# A nanobody against a Collinsella DUF2087 protein

Let us begin with a leucine. It sat in a helix of our target, a DUF2087 domain-containing protein from Collinsella, and all three binding loops of a 115-residue nanobody gathered around it. Every structure and binding outcome here was computed, and none was measured.

The target sequence: MNDDIAHIDAEFRRRFTDETGRVATIPRKDVYRQALLRYATSRFEENRTYTEQEVNFILLDIVDDHAWLRRMLVDLGYLERSNDGRAYRRVPA

The starting nanobody: QLQLVESGGGLVQAGGSMRLSCAASRNIGLFVVGWHRQAPGKQRELVAKIFVVGTKYADSVKGRFTISRDNTKNTVYLQMNSLKVEDTAVYYCAATDSFRLQEYWGQGTQVTVSS

Numbered sequentially along each chain, without an antibody scheme, that leucine was the target's Leu76. The nanobody met it with Val32 from CDR1, with Phe51, Val52 and Val53 from CDR2, and with Phe99 from CDR3. Each step mutated the best design so far, the incumbent, and was judged against it.

## Step 1: Ser98 to Arg

Ser98, in CDR3, only grazed the target's Arg71, Met72, Asp75 and Leu76. The Ser98 to Arg variant was expected to lose a great deal of affinity. It had no reliable bound model, so we can only suspect that a positive charge was unwelcome near the target's Arg71.

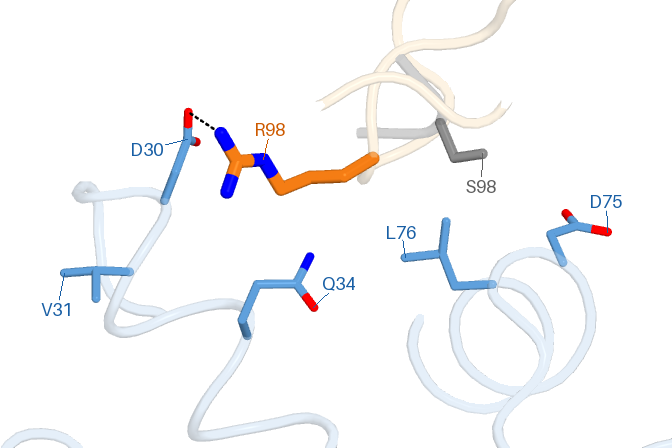
Ser98 to Arg, with the old side chain gray, the new one orange, and target residues including Asp75 and Leu76 blue. Each close-up shows one of several predicted models, with close polar atoms joined by dashes; only those that persist from model to model count as bonds in the text.

## Step 2: Val32 to Asn

Over in CDR1, Val32 rested against the target's Leu76. In our computational screen, Val32 to Asn was predicted to weaken binding. The asparagine hydrogen-bonded to the backbone of the target's Asp75, which probably did not repay the loss of a well-fitted nonpolar contact.

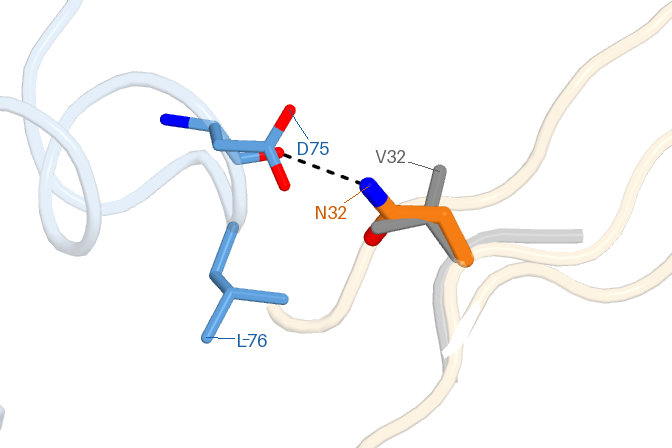
Val32 to Asn, beside the target's Asp75 and Leu76.

## Step 3: Val53 to Arg

Val53, in CDR2, shared a backbone hydrogen bond with the target's Leu76 and lay against Gly77, Tyr78 and Val91. The prediction flagged Val53 to Arg as a possible affinity gain, and this variant became the incumbent.

Arginine retained the Leu76 bond and the contacts with Tyr78 and Val91, reached the target's Ala93, and hydrogen-bonded to the Val91 backbone. Its length and polar tip apparently outweighed any repulsion from the target's nearby Arg90.

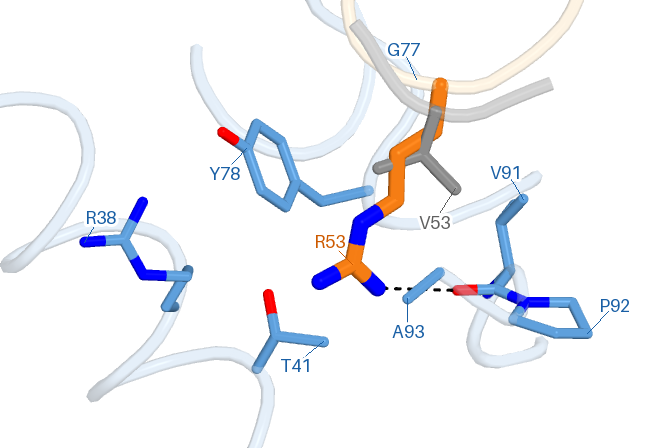
Val53 to Arg, with the target's Tyr78, Val91, Pro92 and Ala93.

## Step 4: Phe51 to Gly and Arg53 to Lys

In CDR2, Phe51 leaned on the target's Leu76, while Arg53 extended to Val91 and Ala93. Phe51 to Gly with Arg53 to Lys greatly weakened predicted binding, and no dependable complex emerged. Glycine removed a ring and lysine offered fewer hydrogen bonds, so either could have been responsible.

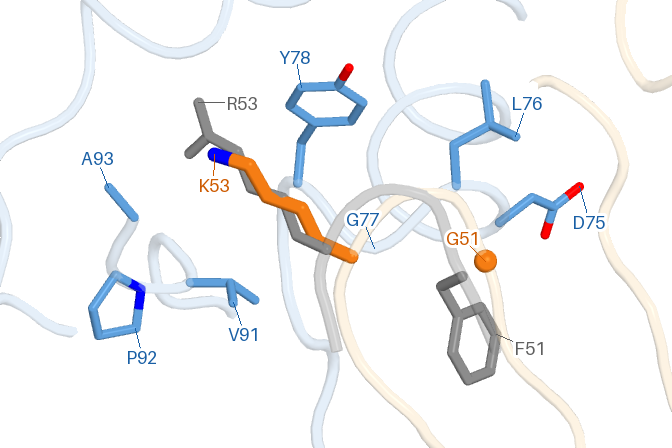
Phe51 to Gly and Arg53 to Lys, with the target's Leu76, Tyr78 and Val91.

## Step 5: Ser98 to Arg and Arg100 to Thr

In CDR3, Ser98 now touched the target's Met72, and Arg100 sat near the like charge of its Arg33. Ser98 to Arg with Arg100 to Thr was computationally annotated as strongly affinity-reducing. The binder's placement was uncertain. Arg98 had already fared badly alone, making it the likelier cause.

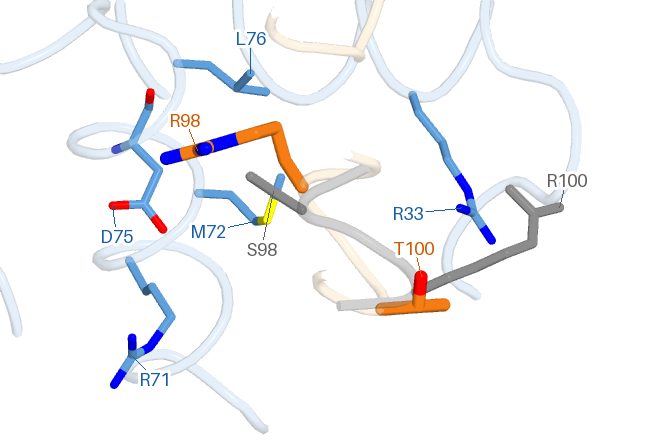
Ser98 to Arg and Arg100 to Thr, with the target's Arg33, Arg71 and Met72.

## Step 6: Ser98 to Gly

What about removing the serine side chain that touched the target's Met72? The Ser98 to Gly variant was expected to bind far more weakly. Glycine only skimmed Met72 and Leu76, while the binder's Leu30 left the target's Arg33 and Arg53 lost its backbone bond to Leu76. Added flexibility may have unsettled CDR3.

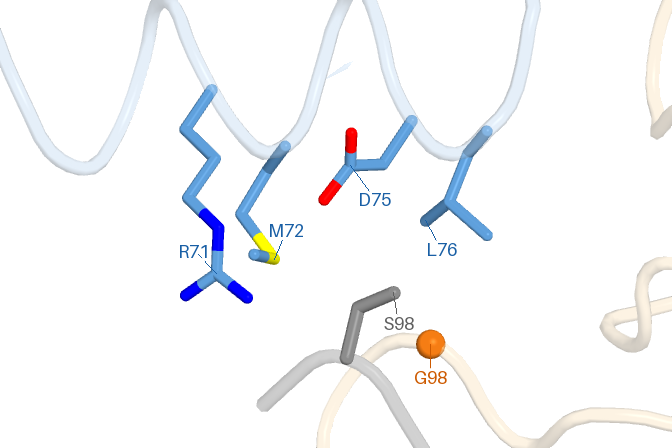
Ser98 to Gly, facing the target's Arg71, Met72, Asp75 and Leu76.

## Step 7: Phe51 to His

Back in CDR2, Phe51 held a nonpolar ring against the target's Leu76. Our screen predicted that Phe51 to His would weaken binding sharply.

Histidine still touched Leu76 and even hydrogen-bonded to its backbone. However, the binder's Val52 and Arg53 both lost their backbone bonds to that leucine, although Arg53 gained packing there and on Gly77. The polar ring plausibly pulled the loop out of alignment.

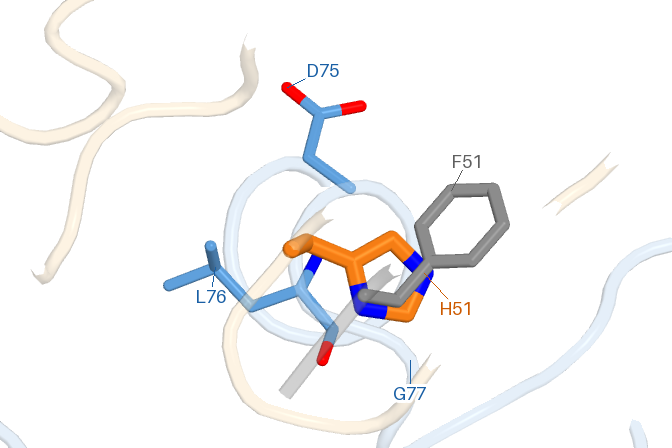
Phe51 to His, with the target's Asp75, Leu76 and Gly77.

## Step 8: Val32 to Met

Val32 to Met lengthened the CDR1 side chain that met the target's Leu76, while keeping it nonpolar. The calculation flagged a possible large loss of affinity. No trustworthy pose was found, but taken with the asparagine result, this suggested a space suited to something both compact and hydrophobic.

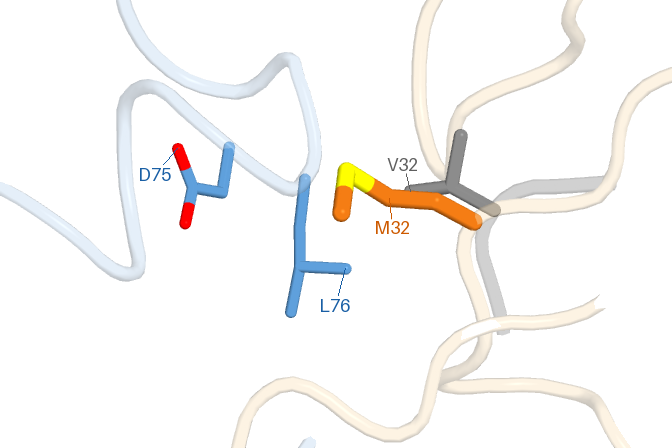
Val32 to Met, beside the target's Asp75 and Leu76.

## Step 9: Asn27 to Tyr and Phe51 to His

Asn27, in CDR1, had no lasting target contact, whereas Phe51 lay on the target's Leu76. Together, Asn27 to Tyr and Phe51 to His weakened modelled binding.

Tyrosine just brushed the target's Asp30. His51 again bonded to the Leu76 backbone as its two CDR2 neighbours lost their bonds there. The penalty was milder than for histidine alone, which tyrosine's faint contact did not readily explain.

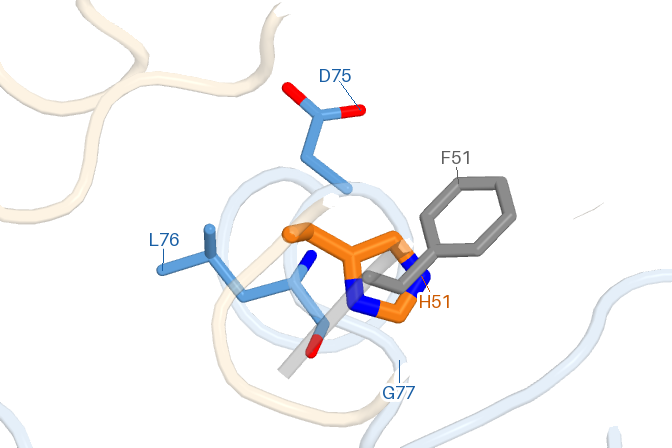
Phe51 to His, with the target's Asp75, Leu76 and Gly77.

## Step 10: Asn27 to Asp

Asn27 to Asp put a negative charge on that same unengaged CDR1 position. Its computed annotation was roughly affinity-neutral, so the incumbent stayed. Aspartate came near the like-charged Asp30 of the target, but water may have screened the repulsion at this edge of the interface.

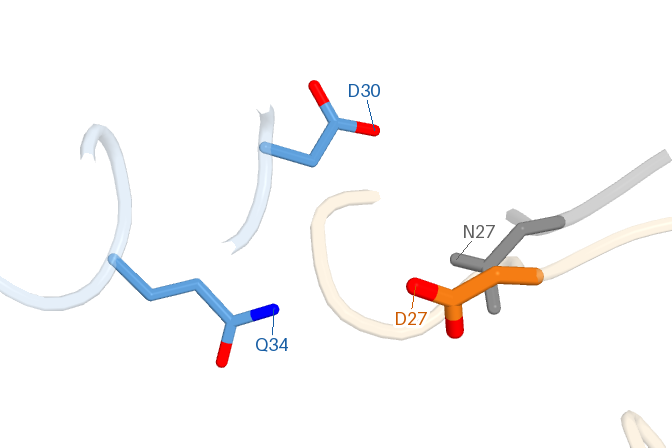
Asn27 to Asp, with the target's Asp30 and Gln34.

## Step 11: Phe99 to Gly

Phe99, in CDR3, nestled among the target's Arg33, Trp68 and Met72. The Phe99 to Gly variant was predicted to lose much of its affinity and could not be placed with confidence. The ring probably served as an anchor, and glycine had nothing to put in its place.

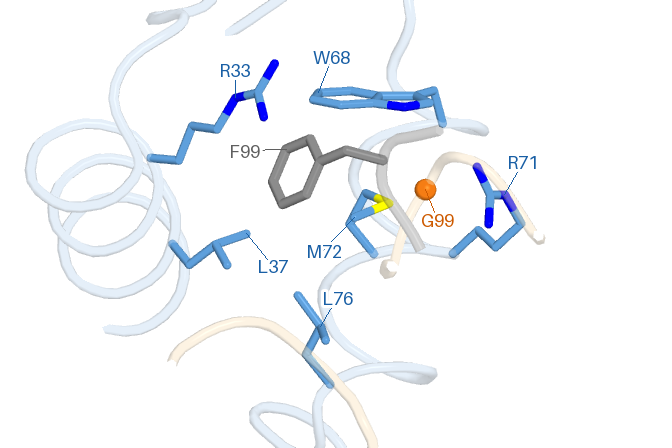
Phe99 to Gly, laid onto the incumbent's pose, with the target's Arg33, Trp68 and Met72.

## Step 12: Arg100 to Tyr

Next door, Arg100 held its positive charge near the target's Arg33. In our screen, Arg100 to Tyr was predicted to weaken binding. Tyrosine scarcely reached Arg33, and the binder's Ser98 gained contact with the target's Leu76 while Phe51 lost it. That shift may have cost more than removing the repulsion saved.

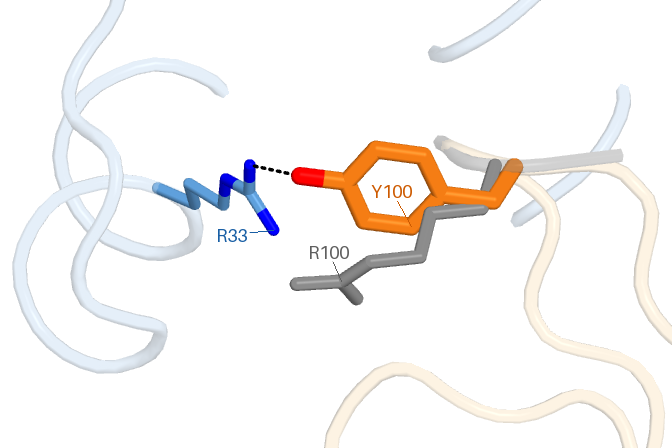
Arg100 to Tyr, beside the target's Arg33.

## Step 13: Arg53 to His and Phe99 to Tyr

Arg53 lay along the target's Tyr78, Val91 and Ala93, and Phe99 against its Arg33, Trp68 and Met72. Arg53 to His with Phe99 to Tyr was flagged for a large predicted affinity loss. No credible pose remained to distinguish histidine's shorter reach from tyrosine's added hydroxyl as the cause.

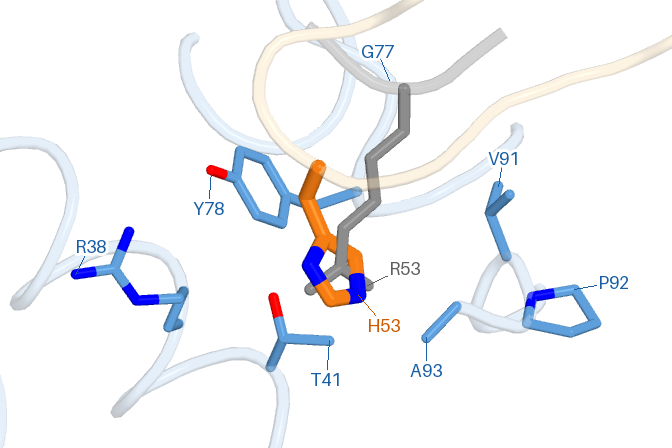
Arg53 to His, with the target's Tyr78, Val91 and Ala93.

## Step 14: Ser98 to Tyr

Ser98 to Tyr brought a large ring to the CDR3 position touching the target's Met72. It had little effect on predicted binding and was not kept. Tyrosine spread across Met72, Asp75 and Leu76, while the binder's Arg53 lost its backbone bond to Leu76, perhaps an even trade. Bulk alone therefore seemed unlikely to explain the earlier arginine result.

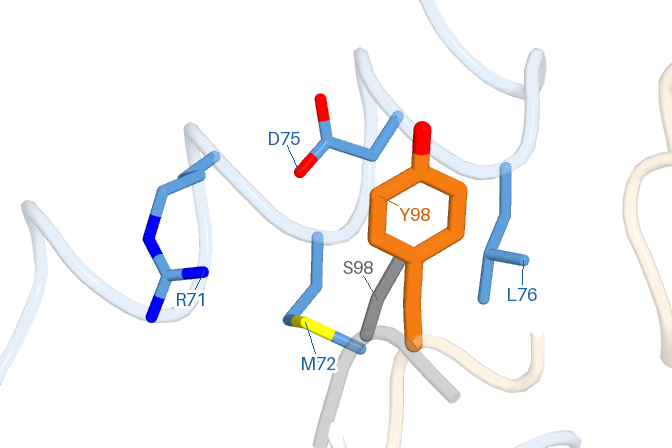
Ser98 to Tyr, facing the target's Met72, Asp75 and Leu76.

## Step 15: Arg53 to Phe and Leu101 to Phe

Arg53 hydrogen-bonded to the backbone of the target's Val91, while Leu101, in CDR3, hardly met its Arg71. Arg53 to Phe with Leu101 to Phe was computed to be strongly affinity-reducing, with no settled binding geometry. A phenyl ring could not supply arginine's side-chain hydrogen bonds, though either mutation might have contributed.

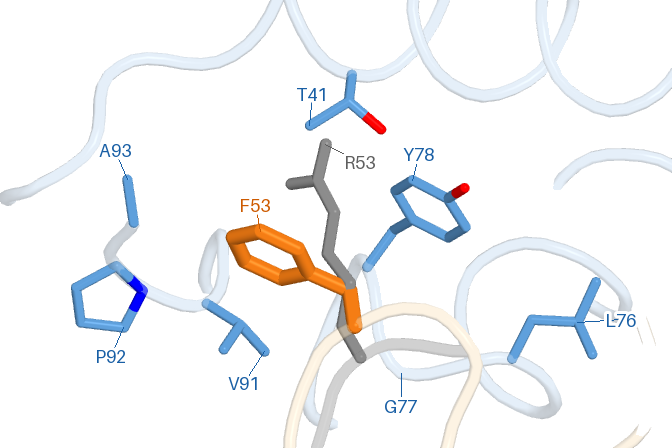
Arg53 to Phe, with the target's Leu76, Tyr78 and Val91.

## Step 16: Arg53 to Tyr and Phe99 to Tyr

Arg53 to Tyr and Phe99 to Tyr altered the contacts around the target's Val91 and Met72, respectively. This variant was expected to bind far less tightly, and its pose was unresolved. It shared Tyr99 with step 13, but both variants also gave up Arg53, so the cause stayed ambiguous.

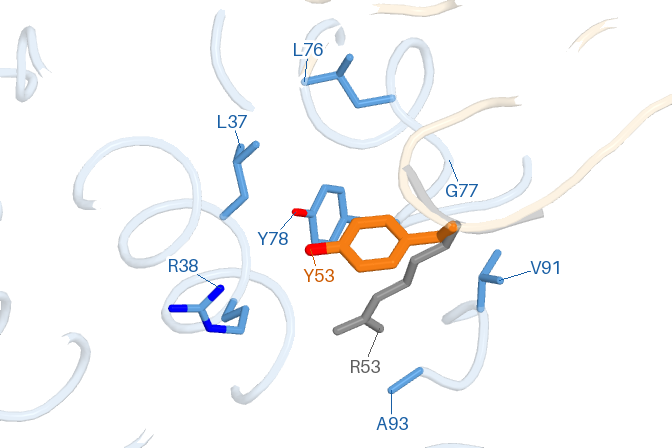
Arg53 to Tyr, laid onto the incumbent's pose, with the target's Tyr78, Val91 and Ala93.

## Step 17: Arg100 to Leu

Arg100 to Leu replaced the charge near the target's Arg33 with an aliphatic side chain. Our screen predicted essentially unchanged binding, and arginine stayed. Leucine found no consistent partner, although the binder's Ser98 picked up the target's Leu76. The neighbouring positive charges had apparently carried little net cost.

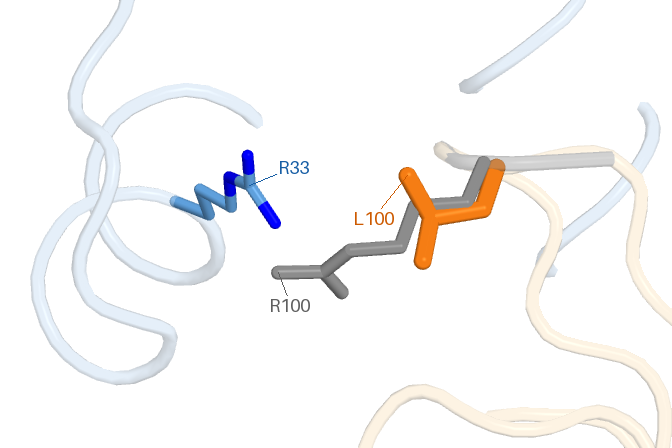
Arg100 to Leu, beside the target's Arg33.

## Step 18: Leu101 to Glu

Leu101, in CDR3, made only glancing contact with the target's Arg71. The prediction flagged Leu101 to Glu as a possible affinity gain, and it joined Arg53 in the incumbent.

Glutamate formed no persistent contact in this model, so the contacts did not explain the gain. Attraction to the positively charged Arg71 was a reasonable inference, since charges can interact without touching.

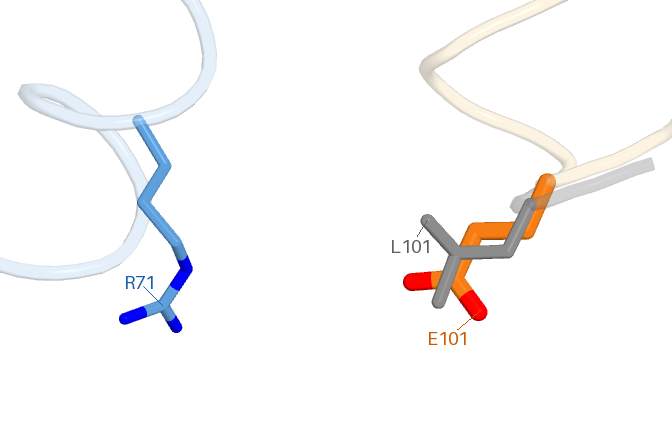
Leu101 to Glu, beside the target's Arg71.

## Step 19: Leu30 to His and Val52 to Ile

The binder's Leu30, in CDR1, touched the target's Asp30, Arg33, Gln34 and Leu76. Val52, in CDR2, bonded to the Leu76 backbone and pressed against Leu76 and Tyr78. Leu30 to His with Val52 to Ile improved predicted binding, and both were carried forward.

Histidine kept the Asp30 and Gln34 contacts, and isoleucine preserved all of valine's. The binder's Phe99 exchanged the target's Trp68 for Asp30 and Gln34, while Val32 lost its packing on Leu76 and Arg53 its backbone bond there. Histidine may have suited its polar neighbours, or isoleucine filled its space better, but neither was tested alone.

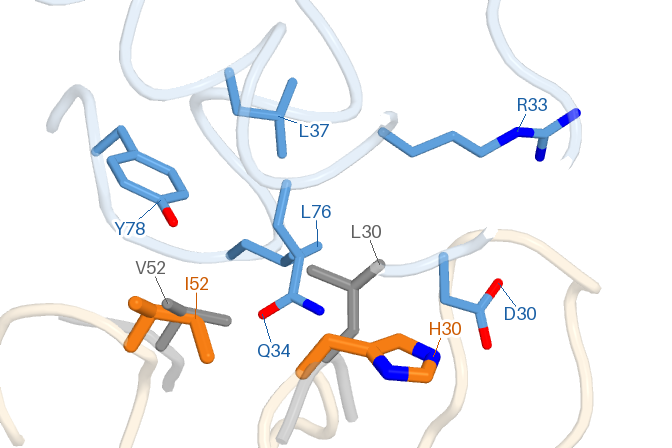
Leu30 to His and Val52 to Ile, with the target's Asp30, Gln34, Leu76 and Tyr78.

## The design with His30, Ile52, Arg53 and Glu101

The best design overall combined Leu30 to His, Val52 to Ile, Val53 to Arg and Leu101 to Glu. It was predicted to bind far better than the start, and its interface was modelled with confidence.

Its sequence: QLQLVESGGGLVQAGGSMRLSCAASRNIGHFVVGWHRQAPGKQRELVAKIFIRGTKYADSVKGRFTISRDNTKNTVYLQMNSLKVEDTAVYYCAATDSFREQEYWGQGTQVTVSS

In this complex, the binder's Glu101 formed a salt bridge with the target's Arg71, supporting our earlier inference, and Arg100 formed another with the target's Asp30.

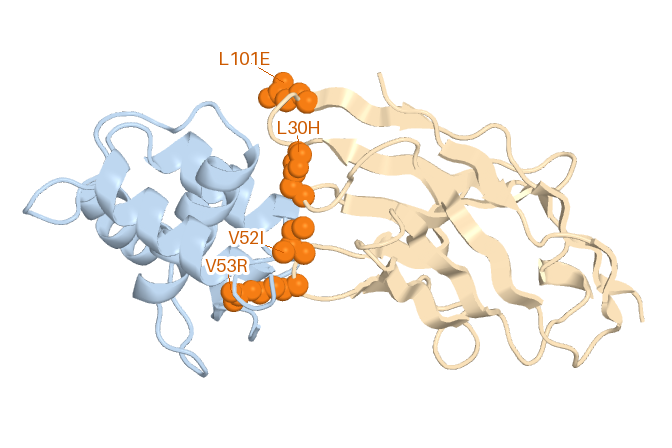
The whole final complex, with the target pale blue, the binder pale orange, and side chains that differ from the start as orange spheres.

## What this target wanted from a binder

So what should we take away? The predictions favored nonpolar packing around the target's Leu76 and Met72. In the binder, that meant phenylalanines at positions 51 and 99, and a branched aliphatic residue at 52 whose backbone bonded to Leu76. Around that core they favored polar side chains: arginine at 53 to reach the target's Val91 backbone, glutamate at 101 opposite its Arg71, and histidine at 30, at least alongside Ile52.

There was some latitude, since binder position 27 tolerated aspartate, 98 tolerated tyrosine, and 100 tolerated leucine. The predictions argued against glycine at 98 or 99, arginine at 98, tyrosine at 100, and a longer or more polar replacement for Val32. They also disfavored histidine at 51, where a new hydrogen bond came at the expense of the backbone pairing between CDR2 and the target's Leu76.